Substitutions in a nanobody directed at a BRCT domain

The target was a BRCT domain-containing protein from the Parcubacteria group, possibly a single domain of it: MHIKPTDISKYFNKLSIEDLQRIEDIGPTVAASIYNWFHDAQNVKLLEKLDRSGVKVEVPRSHLTGDHPRGGRFQGKSFVLTGELESVTRDEAKEKIRALGGDVSSSVSKNTDYVVVGKNPGSKYDKAMELGVKIIDEKEFLRTIKD

The starting nanobody, numbered sequentially along its chain, was: QVQLQESGGGLVQAGGSLRLSCAASERSVSFLVMGWFRQGPGKEREFAAAILKYKGKPYYADSVKGRFTISRDNDKNTVYLQMNSLKPDDTAVYYCAADTTFNSKLVPLPSGYRYWGQGTQVTVSS

Predicted complex (target, then binder):
């Protein structure tokens, strides 16, 4: 898929510095730098010149499945952990989920997107089966966060 | 790609028993669910049984409940289907199926399983 350089400018001009900080690995200094770049008239004019010259920005289809600039891979996704994780601690798993924009809850509900299951899972595993919540094994979870 | 390999199919008289086995080619892949589907002559593929890695909870189609028993060996990434009191209607190609994820609402649906075997023929004669 191809988009115009001016579409990029229009998108980022609507984002605040706080909005930009929701993107993983973007802190206040970097967010301000991005914000200032897209609000600089000379840079906007550059993008307009590129647009008028027929330049297109190619967006890989794998990036079209989410709101890429608004958050990580797990933006808006709710997780519950159950059982004993072997490869990472529970705190490490929670940190990785949150870094990718996800939320970690202590209880399973119908709004839970994923239950990550380790060894000897407890009642949260049973609740996930009762409610029809998707359950993923620890190895599959770790494979998912590496991408 | 991980391959599932079925064995134990064959010809048996009505009332008899067979035991199917299915092993994964790679032990490094951890299947959260393993199970069996079957396709009879002129019929669509249908769910027979599935079993979970943790707590070993089995699921059965109504048509096989009480006659079939599913079990698994997690260390060998292998699932078994003990089929007793076989009827001519049980004649089918039996397919092993597995997935690294699980959703209880998808248990009877082929879309709940990413990995499939080639199938093994079970024929029950009257």

All structures, and every gain, loss or lack of change in binding, were computational estimates rather than measurements.

As a result of L to I at position 52 and Y to E at position 54, both in CDR2, predicted affinity fell below that of the starting baseline. I52 packed more closely on target Y125 and M129, but E54 lost the tyrosine's contacts with target V117, G118, K119 and D137. The salt bridge from binder K53 to target D137 also disappeared. A carboxylate near D137 may have been unfavorable, although neither substitution was tested alone.

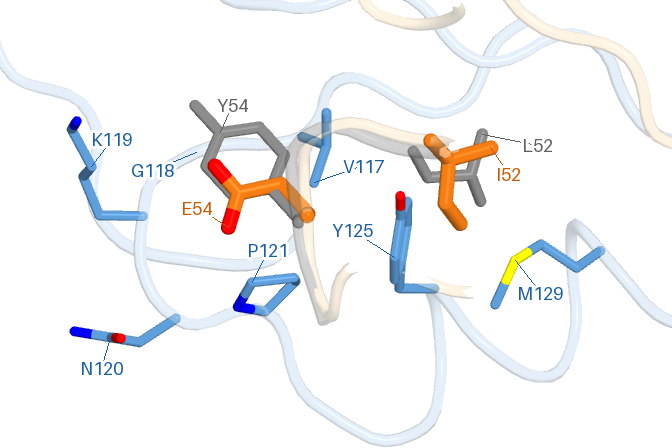
Y to E at position 54 and L to I at position 52 near target V117, P121, Y125 and M129, with old side chains gray, new ones orange and target residues blue. Here and below, any dashes link polar atoms that lie close in one sampled model; the text follows the consensus of the predictions, so the two can differ.

Substituting N to H at position 103, in CDR3, was predicted to weaken binding. Histidine kept the hydrogen bond to the backbone of target G132 and added packing on G132 and K134, while binder K105 lost its contact with G132. The ring may have crowded this loop.

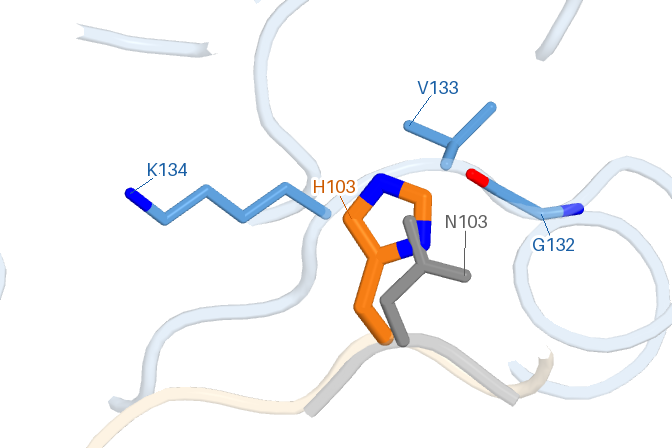
N to H at position 103 beside target G132, V133 and K134, with the old binder laid onto the new pose.

Against the baseline, L to Q at position 106 in CDR3 gave a better prediction and was carried forward. Neither side chain made a lasting contact with the target, so the interface did not explain the gain.

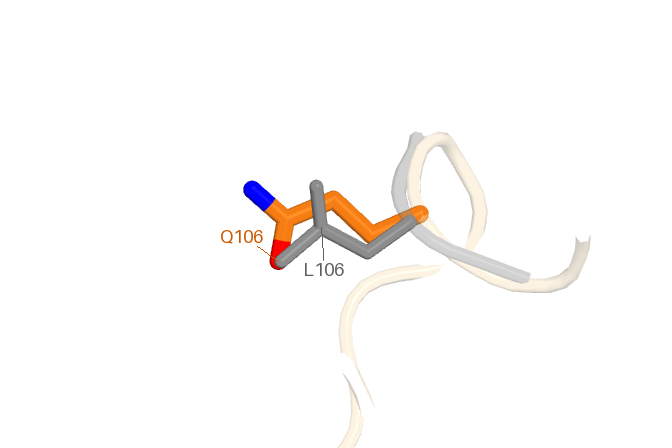
L to Q at position 106, with no target residue close enough to be drawn.

With L to I at position 32 in CDR1 and T to V at position 101 in CDR3, computed affinity rose, and this design became the baseline. I32 kept the packing on target I135 and I136 but no longer reached V117 or D137. V101 lay on target K134 and I136 as threonine had, and replacing a hydroxyl with a methyl plausibly suited that largely nonpolar surface. Binder S30 also gained contact with target K139. The two contributions could not be separated.

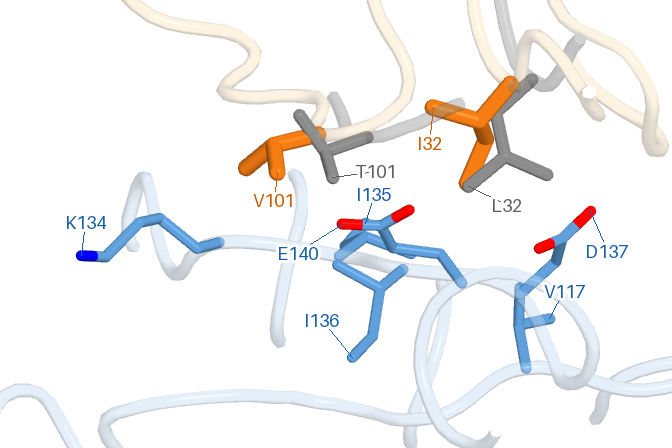
L to I at position 32 and T to V at position 101 against target K134, I135 and I136.

In the model, K to M at position 53 in CDR2 made binding weaker. The uncharged methionine lost the salt bridge to target D137 and found no stable replacement, and neighboring binder Y54 lost its packing on target V117, G118 and D137. The charge pair probably helped to seat the loop.

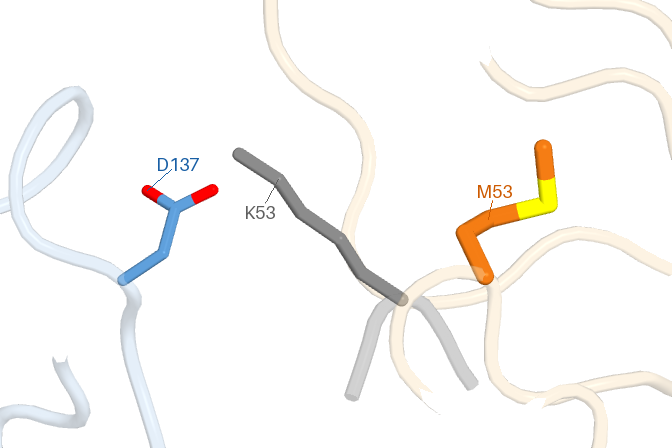
K to M at position 53 near target D137.

A design with S to G at position 28 in CDR1 and K to R at position 53 was predicted to be about equivalent to the baseline, which was retained. Position 28 only grazed target K139 in either form. Arginine preserved the salt bridge to target D137, suggesting that either basic side chain could serve.

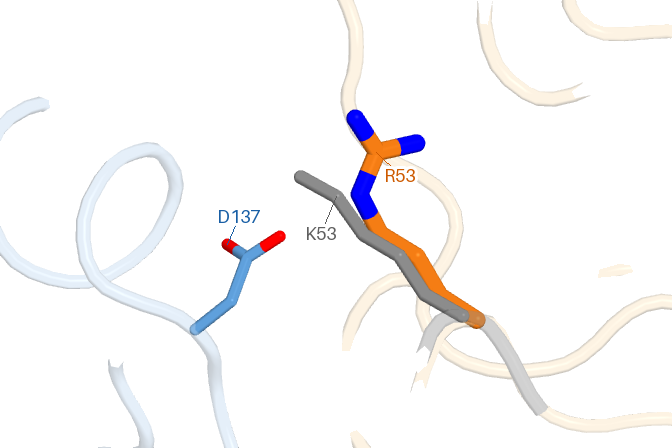
K to R at position 53 beside target D137.

Following S to T at position 30 in CDR1 and S to G at position 104 in CDR3, expected affinity decreased. T30 still hydrogen bonded to target D137 but lost the packing on K139. G104 gave up both the hydrogen bond to the backbone of target M129 and close packing on that residue. Either substitution could have been responsible.

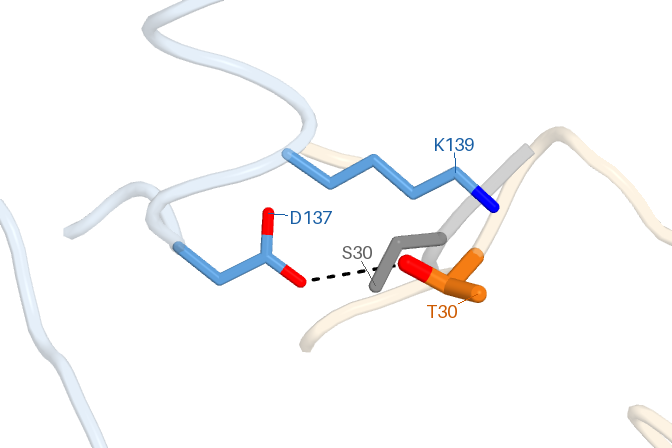
S to T at position 30 beside target D137 and K139.

The substitution I to S at position 32 would, on this prediction, make binding far weaker. Isoleucine had rested on target I135 and I136, which the small, polar serine scarcely reached. The size of this isolated effect pointed to hydrophobic packing on the target strand as a main support of the interface.

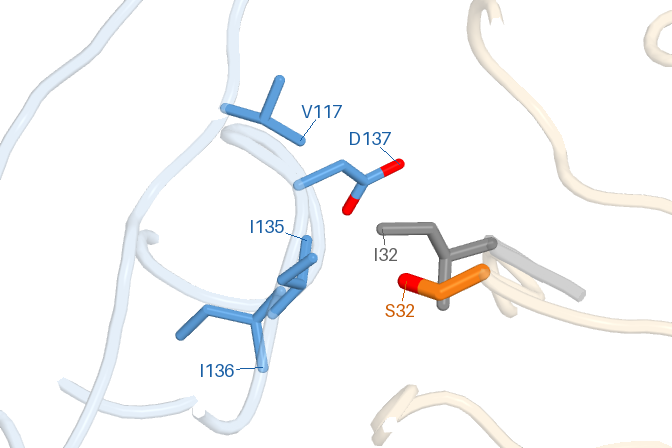
I to S at position 32 facing target V117, I135, I136 and D137.

Relative to the baseline, Y to K at position 54 made little computed difference and was not adopted. Lysine kept contact with target V117 and Y125, presumably through its aliphatic stem, but lost G118, P121 and D137. An aromatic ring therefore seemed dispensable here.

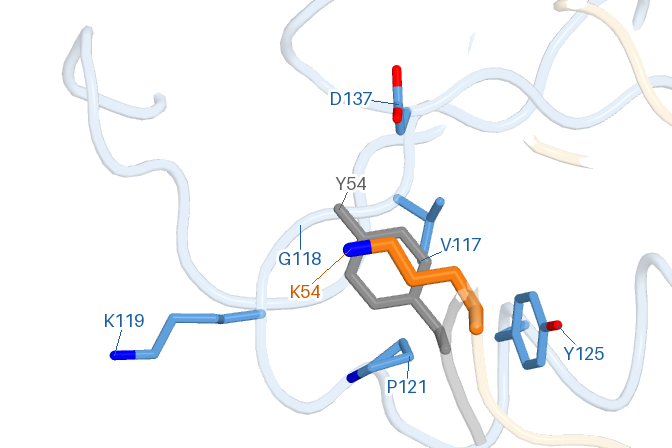
Y to K at position 54 among target V117, P121, Y125 and D137.

As a result of F to D at position 102 and S to D at position 104, both in CDR3, predicted affinity dropped sharply. F102 had packed on target M129 and I135 and formed a main-chain hydrogen bond with I135, while S104 had engaged M129. Neither aspartate could be placed with confidence. Burying negative charge on this hydrophobic patch was the likely cost.

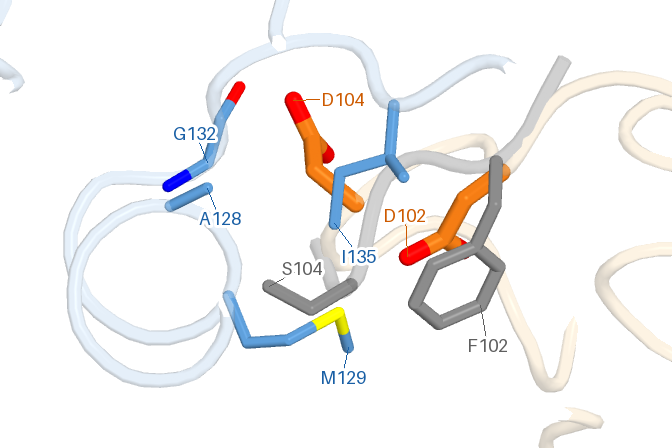
F to D at position 102 and S to D at position 104 near target M129, G132 and I135.

Combining L to M at position 52 with Y to R at position 54 was predicted to weaken binding. M52 packed on target Y125 and M129, whereas R54 retained only V117. Since lysine had shed contacts at position 54 without penalty, the lost packing was not a sufficient explanation. The loss of Y125 in particular, or crowding by methionine, may have mattered.

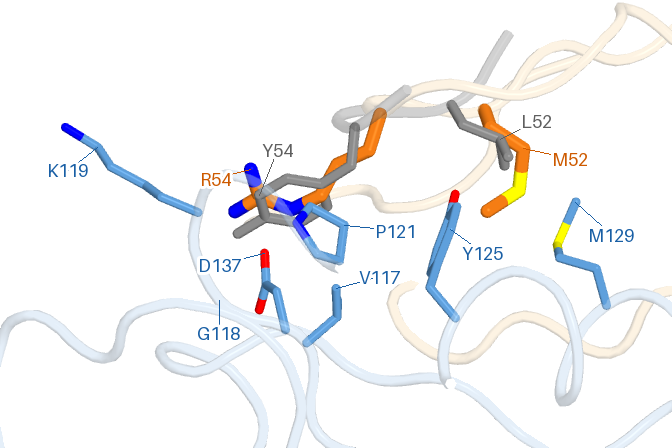
Y to R at position 54 and L to M at position 52 near target V117, Y125 and M129.

The design carrying S to W at position 30 and S to I at position 104 fared worse than the baseline in the calculation. The larger side chains still packed on target K139 and M129, respectively, but the serines' hydrogen bonds to target D137 and the M129 backbone were gone. Both sites may have been poorly suited to bulk.

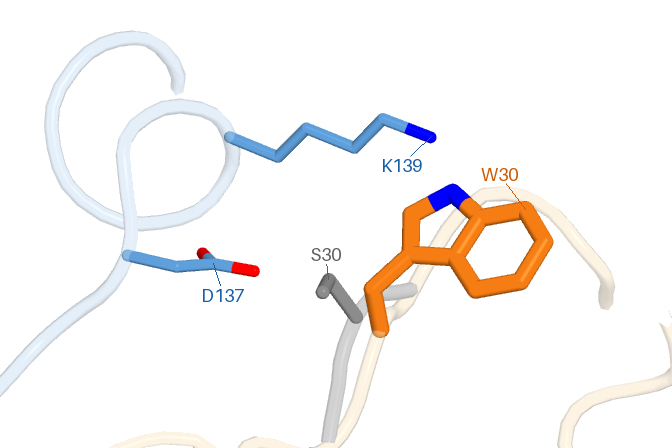
S to W at position 30 beside target D137 and K139.

With L to P at position 52 and F to L at position 102, modelled affinity increased, and the pair entered the baseline. P52 only brushed target Y125. L102 reproduced the packing on target M129 and I135 and the main-chain hydrogen bond to I135. The backbone hydrogen bond to target Y125 passed from binder K55 to Y54, a shift also seen in poorer designs. The contacts gave no clear reason for the gain, though proline may have stiffened CDR2.

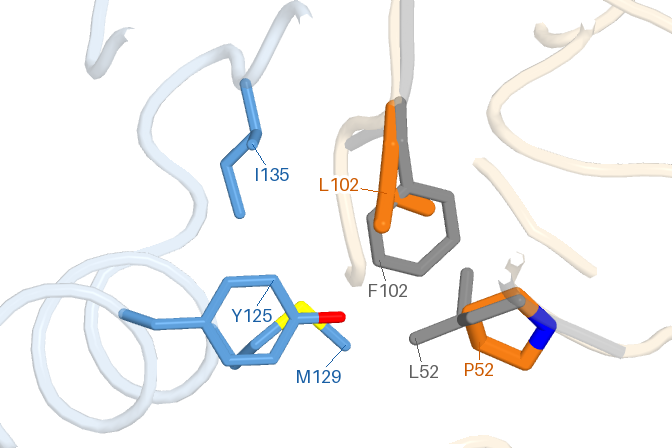
F to L at position 102 and L to P at position 52 against target Y125, M129 and I135.

On this prediction, V to W at position 101 together with S to I at position 104 would make binding weaker. Tryptophan kept contact with target K134 and I136 and added packing and a hydrogen bond to E140, while I104 again lost the hydrogen bond to target M129. Isoleucine at 104 had now appeared in two poorer designs, although never alone.

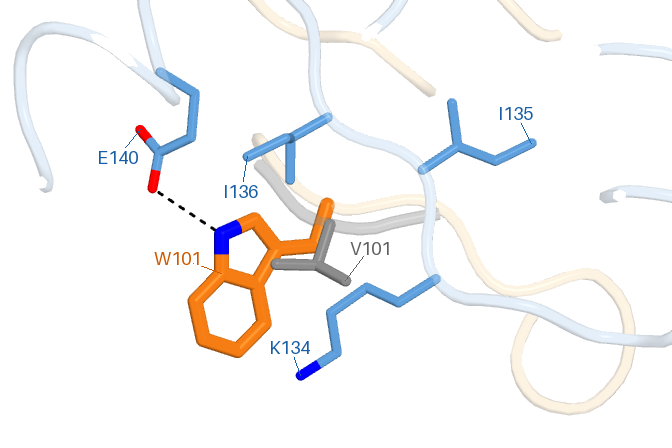
V to W at position 101 beside target K134, I136 and E140.

Compared with the baseline, Y to F at position 54 and S to N at position 104 gave a similar prediction and were not kept. F54 made the same contacts as tyrosine, suggesting that the hydroxyl added little. N104 preserved both the packing and the hydrogen bond at target M129.

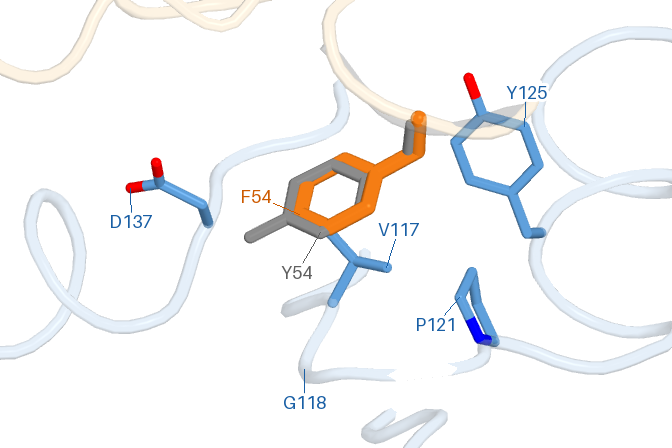
Y to F at position 54 among target V117, P121, Y125 and D137.

After S to A at position 104, computed affinity held, and the baseline was unchanged. Alanine packed on target M129 without the hydrogen bond. That bond thus appeared dispensable, and any penalty from glycine or isoleucine here more likely reflected poor fit.

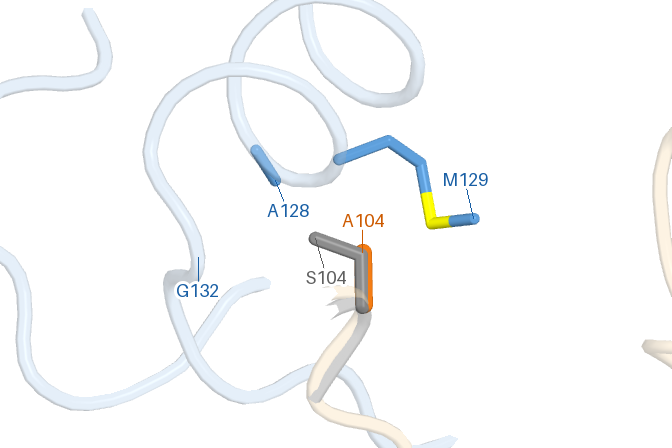
S to A at position 104 beside target A128, M129 and G132.

The best design combined L to I at position 32, L to P at 52, T to V at 101, F to L at 102 and L to Q at 106. It had a confidently modelled interface and was predicted to bind far better than the starting nanobody.

Its sequence was: QVQLQESGGGLVQAGGSLRLSCAASERSVSFIVMGWFRQGPGKEREFAAAIPKYKGKPYYADSVKGRFTISRDNDKNTVYLQMNSLKPDDTAVYYCAADTVLNSKQVPLPSGYRYWGQGTQVTVSS

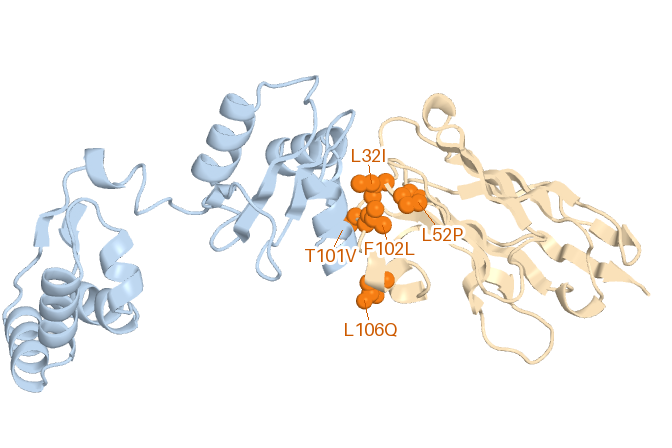
The final complex, with the target pale blue, the binder pale orange and side chains that differ from the start as orange spheres.

Overall, the predictions favored hydrophobic cover of target M129, I135 and I136, supplied by binder I32, V101 and L102, together with lysine or arginine at position 53 to pair with target D137. Position 54, against target V117 and Y125, accepted tyrosine, phenylalanine or lysine, and position 104, against target M129, accepted serine, alanine or asparagine. S30 and N103 were best retained, while P52 and Q106 belonged to the favored design despite little or no target contact. The clearest things to avoid were a small polar residue at 32, loss of charge at 53, histidine at 103 and paired aspartates at 102 and 104. Evidence from combined substitutions also weighed against glutamate or arginine at 54, isoleucine or methionine at 52, tryptophan at 30 or 101, and glycine or isoleucine at 104.